Recognition of a CSD domain-containing protein by a designed antibody Fv

The starting design was an antibody Fv, made of heavy-chain (HC) and light-chain (LC) variable domains, modelled against a CSD domain-containing protein.

Target sequence: MTTGTVKKLVSDRGFGFITADDGKDYFFHRDGLDRSLDFDRLSGGEKVTFEVESSPRGPRAAKVSAA

Starting design: VH: QVQLVQSGAEVKKPGSSVKVSCKASGGTLDDYFIGWVRQAPGQGLEWVGSVLYILDLTNYARKFQGRVTITADKSSNIAYMELTSLRFEDTAVYYCARIDLYFLFMGVPDDNDDSFVWGQGTTVTVSS VL: QSALTQPPSASGSPGQSVTISCTGTYNDIGRYKGVSWYQQHAGKVPKLMIFEVTKRISGVPDRFSGSKSGNTASLTVSGLQAEDEADYYCSSSANYTSPIVFGGGTKLTVL

Here is the predicted structure of the unmutated complex.
């Protein structure tokens, strides 16, 4: 489990980026949020926990939940 | 439709600098990944650098480290690539290219061919 | 970063198949799926044809196919047509934060 903060949102496209506590940024899609979060209510600055998942285009955040 | 329009051709002397502009339409710079690629006469494609603007993440090819700076005027939606200490071998066509973030991260191309767009190129000639 | 190695030229007659290779290291080609192929006609800007090793961009005919084995990626053009005469470049990238590495290009001639 990794912790971070929601940094940027592309709300009309359904994705965004989380800055992990180690300073690395991770892409997330709205489908990667768990039930504790609603993408449409995110505004940036939320503290989250997540898993780092491999993808063909690099690592991303999955199972993103409120911290 | 996304379009990239680059500044006009330049003739420069060795040791001087050039700044190429790339104006994007159809979105803001925060929506883009912008890459800069050059092609010397009769030669192949060579990556110069790139910016993922939404994260302020800039990456320069090692060959150009210290000589290249990629900047932007986000209010005008214009990206710039500046190359300093020009040499004769810097003579090339310089392209900007834009990758849509959804294509970049989700791997789903746009049916309208907007996923990956090239500028028309800017010819830079370095001569004495 | 090392350049990717492509043959400088390839040729075939109309209707034939031609395969263009793109060889790198494990860290360029073998490890990741970030291999792309570009077509460039004389005097034109490059055009992305294939991404993620095998996936065609919309509008690219299925006679263009990509593959990878070990540290070598390949572009196969089947059913060659006169308009396929162009320069072809491969590229590799590990992810969106990694350097992009291009091959030297292959001039495809349709005889």

Structures and mutational effects alike came from computation, and none was measured by experiment. Numbering runs sequentially along each chain and follows no antibody scheme. Binder residues are marked HC or LC; unmarked residues belong to the target.

The Fv lay across the target's strands, chiefly through CDR-H3. In that loop, HC Leu101 rested on Phe15, HC Tyr102 on Arg13 and Phe15, HC Phe105 on Phe17 and Phe27, and HC Met106 on Phe27 and His29. From CDR-H2, HC Ile54 and HC Leu55 met Phe17. Salt bridges joined HC Asp100 to Arg13, in a target loop, and LC Glu52 to Arg57.

1. The first step combined HC p.Tyr102Arg with LC p.Glu52Arg. The tyrosine had lain against Arg13 and Phe15, while the glutamate, in CDR-L2, had touched Pro56 and paired with Arg57. Against the parent, meaning the best design so far, predicted binding was judged far worse, and both mutations were discarded. No reliable pose emerged. Placing a positive charge near each target arginine plausibly caused repulsion, though neither mutation could be blamed individually.

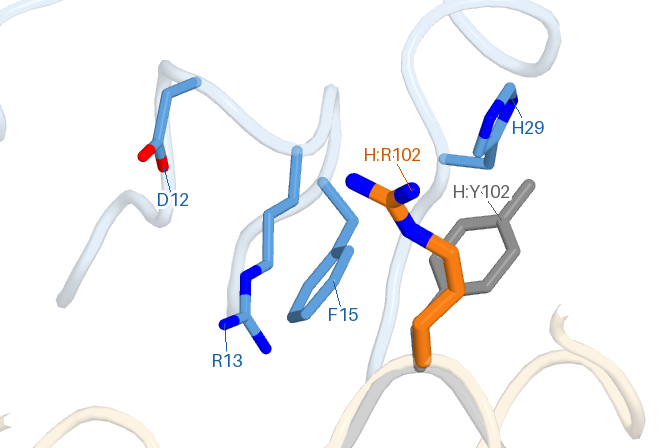
HC p.Tyr102Arg, with the old side chain in gray, the new in orange, and target residues Asp12, Arg13, Phe15 and His29 in blue. The close-ups each come from a single predicted structure, whose polar contacts are dashed; some don't hold up in repeat predictions, and the text doesn't count them.

2. HC p.Leu101Tyr and HC p.Phe103Asn replaced two CDR-H3 residues, a leucine that covered Phe15 and a phenylalanine that grazed Arg57. Carrying both, the modelled complex appeared less stable than the parent, which was retained. The variant could not be placed with confidence, so its contacts offered no explanation.

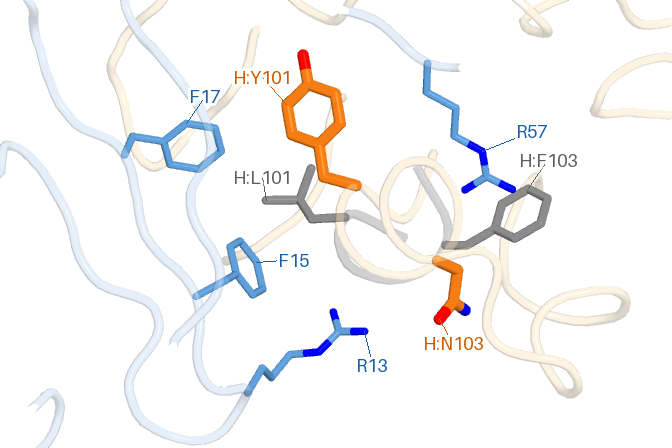
HC p.Leu101Tyr and HC p.Phe103Asn with target Arg13, Phe15, Phe17 and Arg57.

3. HC p.Leu104Tyr altered a CDR-H3 residue that had engaged Arg57 through a backbone hydrogen bond. The model indicated improved binding, and the variant became the parent. The tyrosine kept the bond and also packed against Arg57. An aromatic ring offers a broad face to the flat guanidinium group of arginine, which probably accounted for the gain.

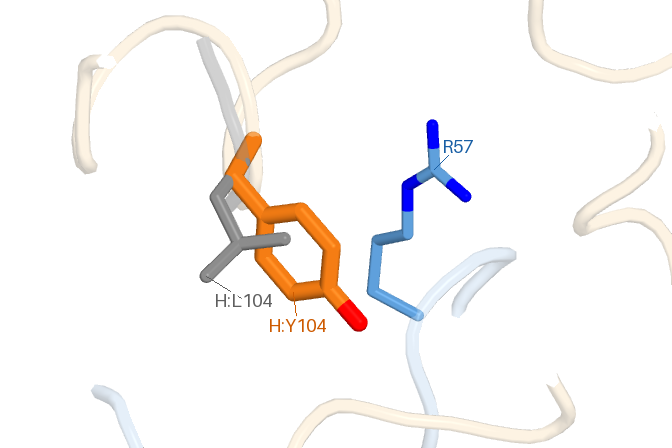
HC p.Leu104Tyr beside target Arg57.

4. HC p.Asp113His changed a residue farther along CDR-H3 that had no lasting contact with the target. When introduced, it improved predicted binding and was carried forward. The histidine lay against Arg13 and hydrogen-bonded to it, while HC Asp31 and HC Asp110 gained salt bridges to the same arginine. The benefit may have come from this whole network as much as from the histidine itself.

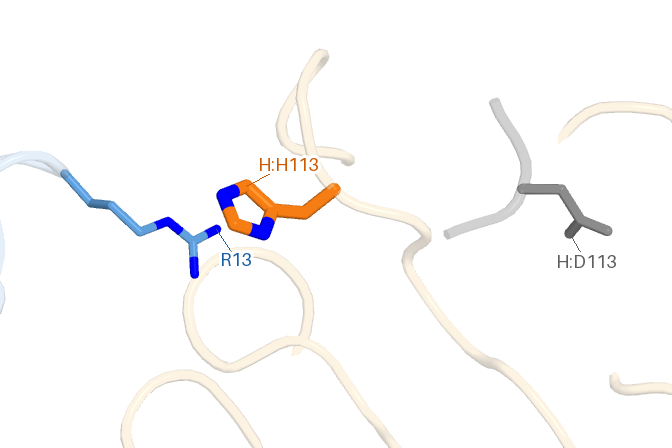
HC p.Asp113His with target Arg13, the old binder superimposed on the new pose.

5. HC p.Val108Lys put a charge at a CDR-H3 position where valine had made no consistent contact. Computed binding resembled that of the parent, and valine was kept. The lysine found no steady partner either, suggesting that this position lay outside the working interface.

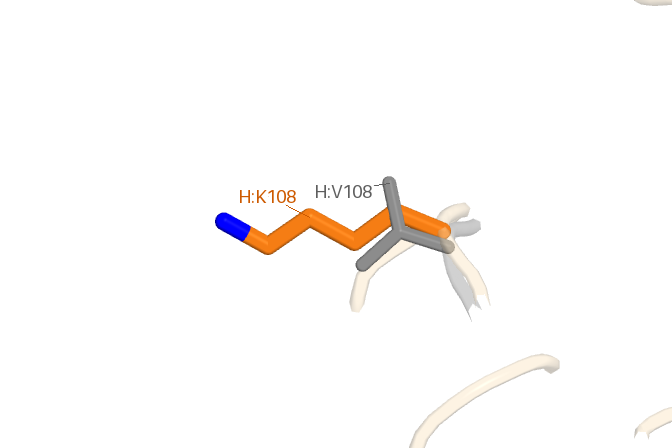
HC p.Val108Lys, with no target residue near enough to draw.

6. HC p.Asp31Gln, in CDR-H1, was paired with HC p.Tyr102Leu. In the parent, the aspartate formed a salt bridge with Arg13, and the tyrosine now rested on Phe15 and His29. Their joint effect on predicted binding was favorable, and both were adopted. The glutamine hydrogen-bonded to Arg13 and packed against it and Val10; the leucine settled on Arg13 and Phe15. Elsewhere, HC Leu55 lost a contact with Lys7. A closer fit around Arg13 may have outweighed the lost ion pair, but the credit could not be divided between the mutations.

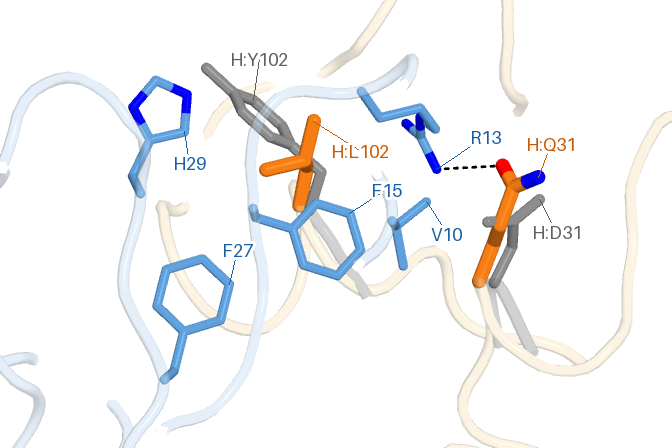
HC p.Tyr102Leu and HC p.Asp31Gln among target Val10, Arg13, Phe15, Phe27 and His29.

7. LC p.Ser98Lys replaced a CDR-L3 serine that had no stable hold on the target. When the variant was compared with the parent, its predicted binding was judged equivalent, and serine stayed. The lysine likewise failed to engage, which probably explained the indifference.

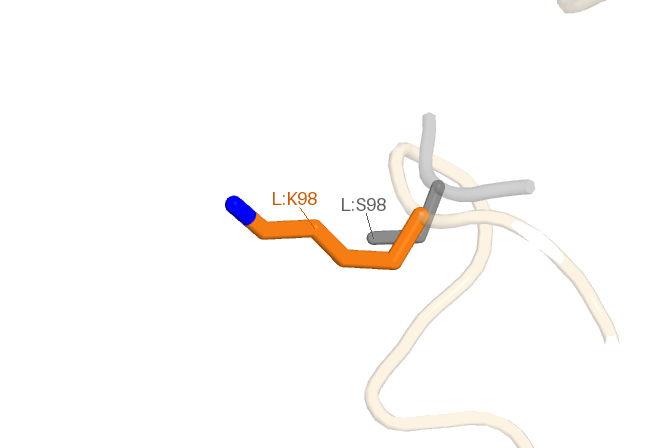
LC p.Ser98Lys, with no target residue within drawing range.

8. HC p.Asp110Glu lengthened a CDR-H3 side chain that had been paired with Arg13. With this mutation, the modelled complex appeared about as stable as the parent, which remained in place. The glutamate made no persistent contact, while LC Glu52 regained a salt bridge to Arg57 that had lapsed in the parent. Either the bridge to Arg13 contributed little, or one ion pair compensated for the other.

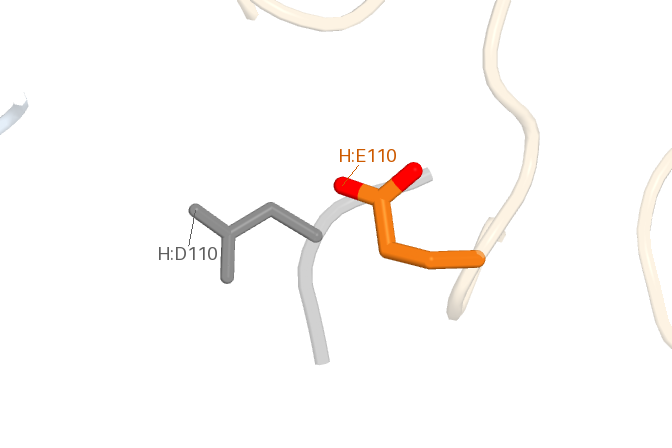
HC p.Asp110Glu, the old binder overlaid on the new pose, with no target residue close enough to show.

9. HC p.Tyr104Leu was combined with LC p.Asn95Ser in CDR-L3. The tyrosine had leaned on Arg57, which the asparagine only brushed. The model indicated impaired binding, and the pair was dropped. The leucine made a backbone hydrogen bond to Arg57 without packing on it, and the serine skimmed Arg57 and Gly58. LC Glu52 gained packing and a salt bridge with Arg57, but LC Tyr96 lost its hydrogen bond to the backbone of Asp25. Given step 3, removal of the ring was the likelier cause.

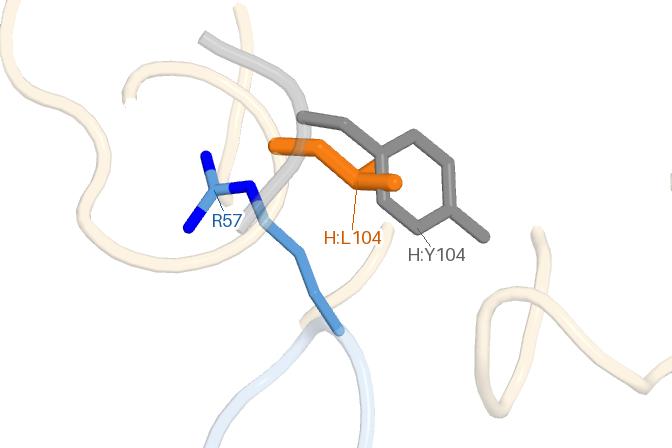
HC p.Tyr104Leu beside target Arg57.

10. LC p.Asn95Ser was then made alone, again replacing the asparagine at the fringe of Arg57. In this binder it had no appreciable effect on predicted binding and was not kept. The serine lightly touched Arg57 and Gly58, and LC Glu52 again bridged to Arg57. This pointed to HC p.Tyr104Leu as the source of the preceding loss.

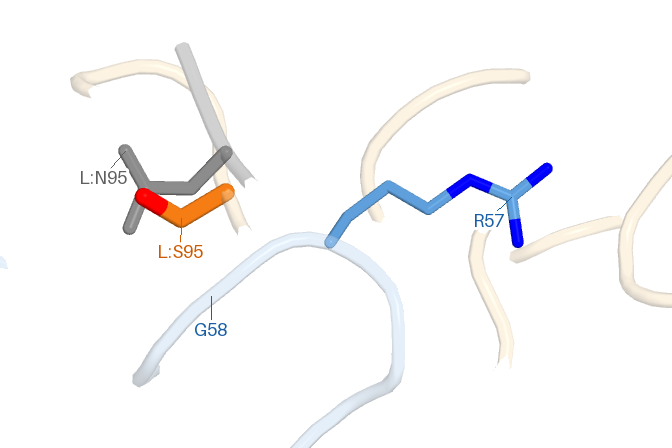
LC p.Asn95Ser with target Arg57 and Gly58.

11. HC p.His113Tyr exchanged the histidine that both packed against Arg13 and hydrogen-bonded to it. Modelled binding was similar to that of the parent, so histidine remained. The tyrosine preserved the packing but lacked the hydrogen bond, suggesting that a ring against Arg13 mattered more than that particular bond.

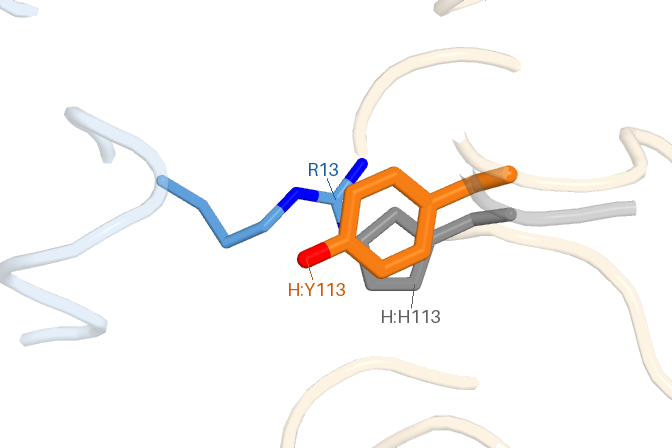
HC p.His113Tyr beside target Arg13.

12. HC p.Met106Phe replaced the methionine lying over Phe27 and His29. Its computed effect on binding was detrimental, and it was rejected. The phenylalanine kept both contacts and also reached Arg60, so the contacts alone did not explain the loss. A flexible methionine may have followed this surface more comfortably than a rigid ring.

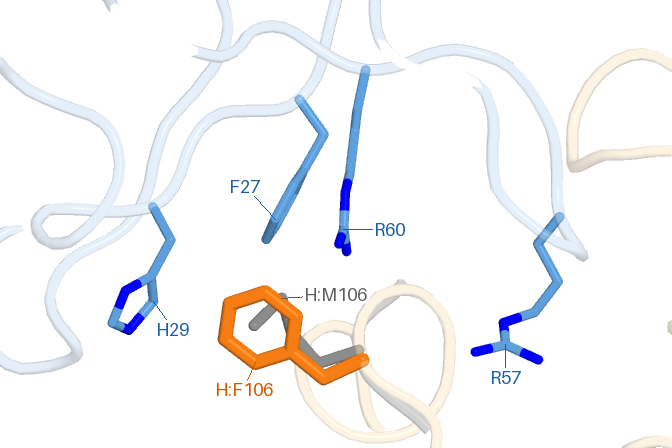
HC p.Met106Phe with target Phe27, His29, Arg57 and Arg60.

13. HC p.Tyr104Trp and HC p.Asp110Asn enlarged the ring resting on Arg57 and neutralized a carboxylate paired with Arg13. Set against the parent, predicted binding was judged equivalent, and neither was adopted. The tryptophan packed against Arg57 and made a backbone hydrogen bond to it, the asparagine scarcely reached Arg13, and LC Ala94 gained a main-chain hydrogen bond with Gly58. Either ring seemed to suit Arg57, although opposing effects of the two mutations could have cancelled.

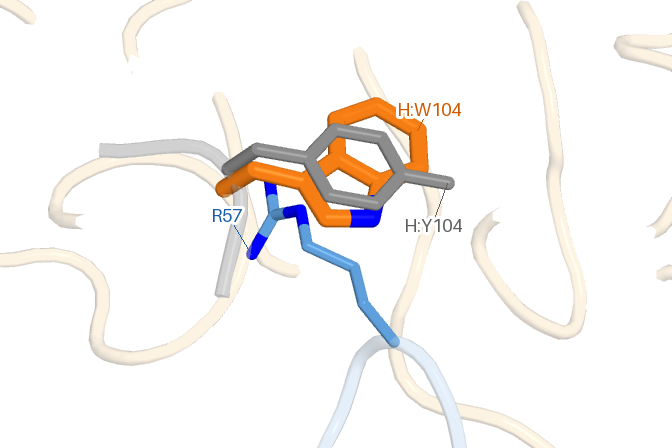
HC p.Tyr104Trp beside target Arg57.

14. HC p.Asp100Leu and HC p.Leu102Arg replaced an aspartate bridged to Arg13 and a leucine seated on Arg13 and Phe15. Carrying both, the modelled complex appeared far less stable than the parent, and they were discarded. HC Leu100 held no steady contact, and HC Arg102 only grazed Arg13 and Phe15. Removing a negative charge while adding a positive one probably made the site inhospitable to Arg13, though the separate contributions were unresolved.

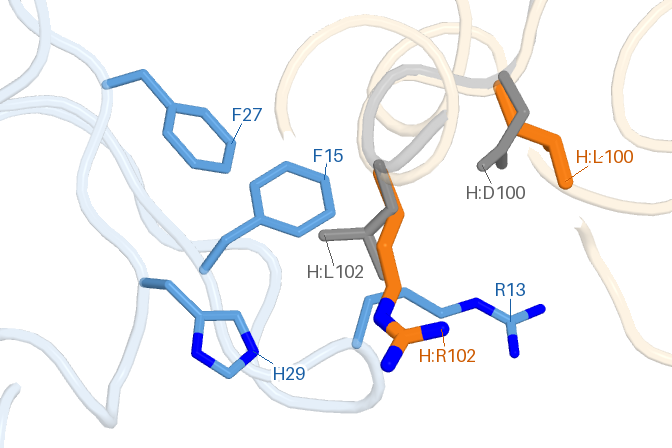
HC p.Leu102Arg and HC p.Asp100Leu with target Arg13, Phe15, Phe27 and His29.

15. HC p.Leu55Tyr and HC p.Asp100Tyr changed the CDR-H2 leucine touching Phe17 and Asp25 and, again, the aspartate paired with Arg13. The model indicated greatly impaired binding, and the parent stood. The Fv took a different pose, with HC Tyr55 on Val10, Phe15 and Phe17 and HC Tyr100 lacking a stable partner. Both variants without HC Asp100 thus fared very poorly, suggesting that its salt bridge was an anchor, although each carried a second mutation.

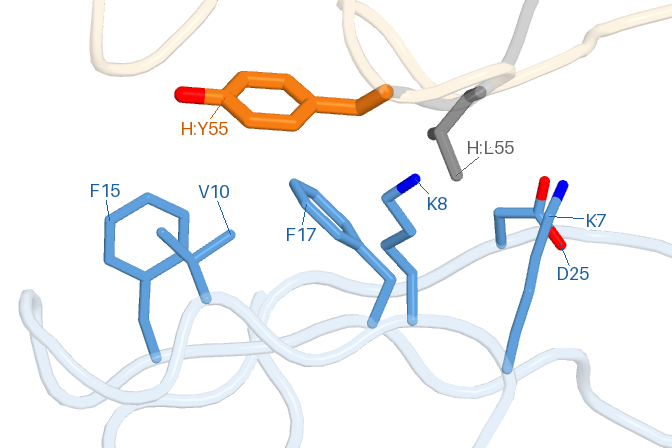
HC p.Leu55Tyr with target Lys7, Lys8, Val10, Phe15, Phe17 and Asp25.

The best design overall was that of step 6, carrying HC p.Asp31Gln, HC p.Tyr102Leu, HC p.Leu104Tyr and HC p.Asp113His. Its predicted binding was far better than that of the starting design, and its interface was modelled with moderate confidence.

Final design: VH: QVQLVQSGAEVKKPGSSVKVSCKASGGTLDQYFIGWVRQAPGQGLEWVGSVLYILDLTNYARKFQGRVTITADKSSNIAYMELTSLRFEDTAVYYCARIDLLFYFMGVPDDNHDSFVWGQGTTVTVSS VL: QSALTQPPSASGSPGQSVTISCTGTYNDIGRYKGVSWYQQHAGKVPKLMIFEVTKRISGVPDRFSGSKSGNTASLTVSGLQAEDEADYYCSSSANYTSPIVFGGGTKLTVL

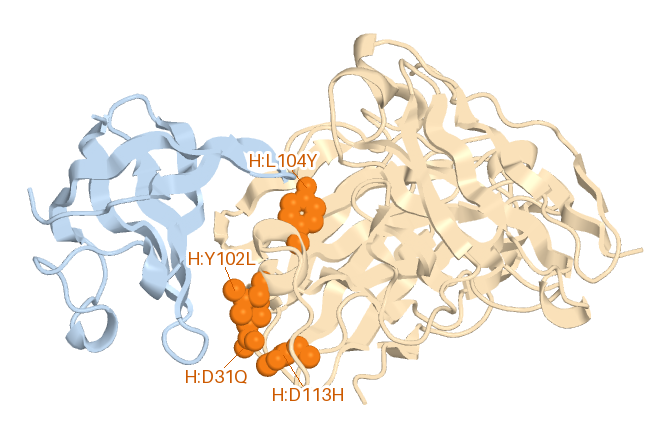
The whole final complex, with the target in pale blue, the binder in pale orange, and side chains that differ from the start as orange spheres.

For this target, the predictions favored a hydrophobic cover over Phe15, Phe17 and Phe27, supplied by HC Ile54, HC Leu55, HC Leu101, HC Leu102, HC Phe105 and HC Met106. They favored an aromatic ring at HC 104 against Arg57. Around Arg13, they favored aspartate at HC 100, histidine or tyrosine at HC 113, and glutamine at HC 31 together with leucine at HC 102. The salt bridge from HC Asp110 appeared replaceable, and the mutations at HC 108, LC 95 and LC 98 offered no gain. The predictions argued against leucine at HC 104 and phenylalanine at HC 106. On the evidence of paired mutations only, they also disfavored HC Tyr101 with HC Asn103 and, most strongly, removing HC Asp100 or placing arginine beside the target's own arginines.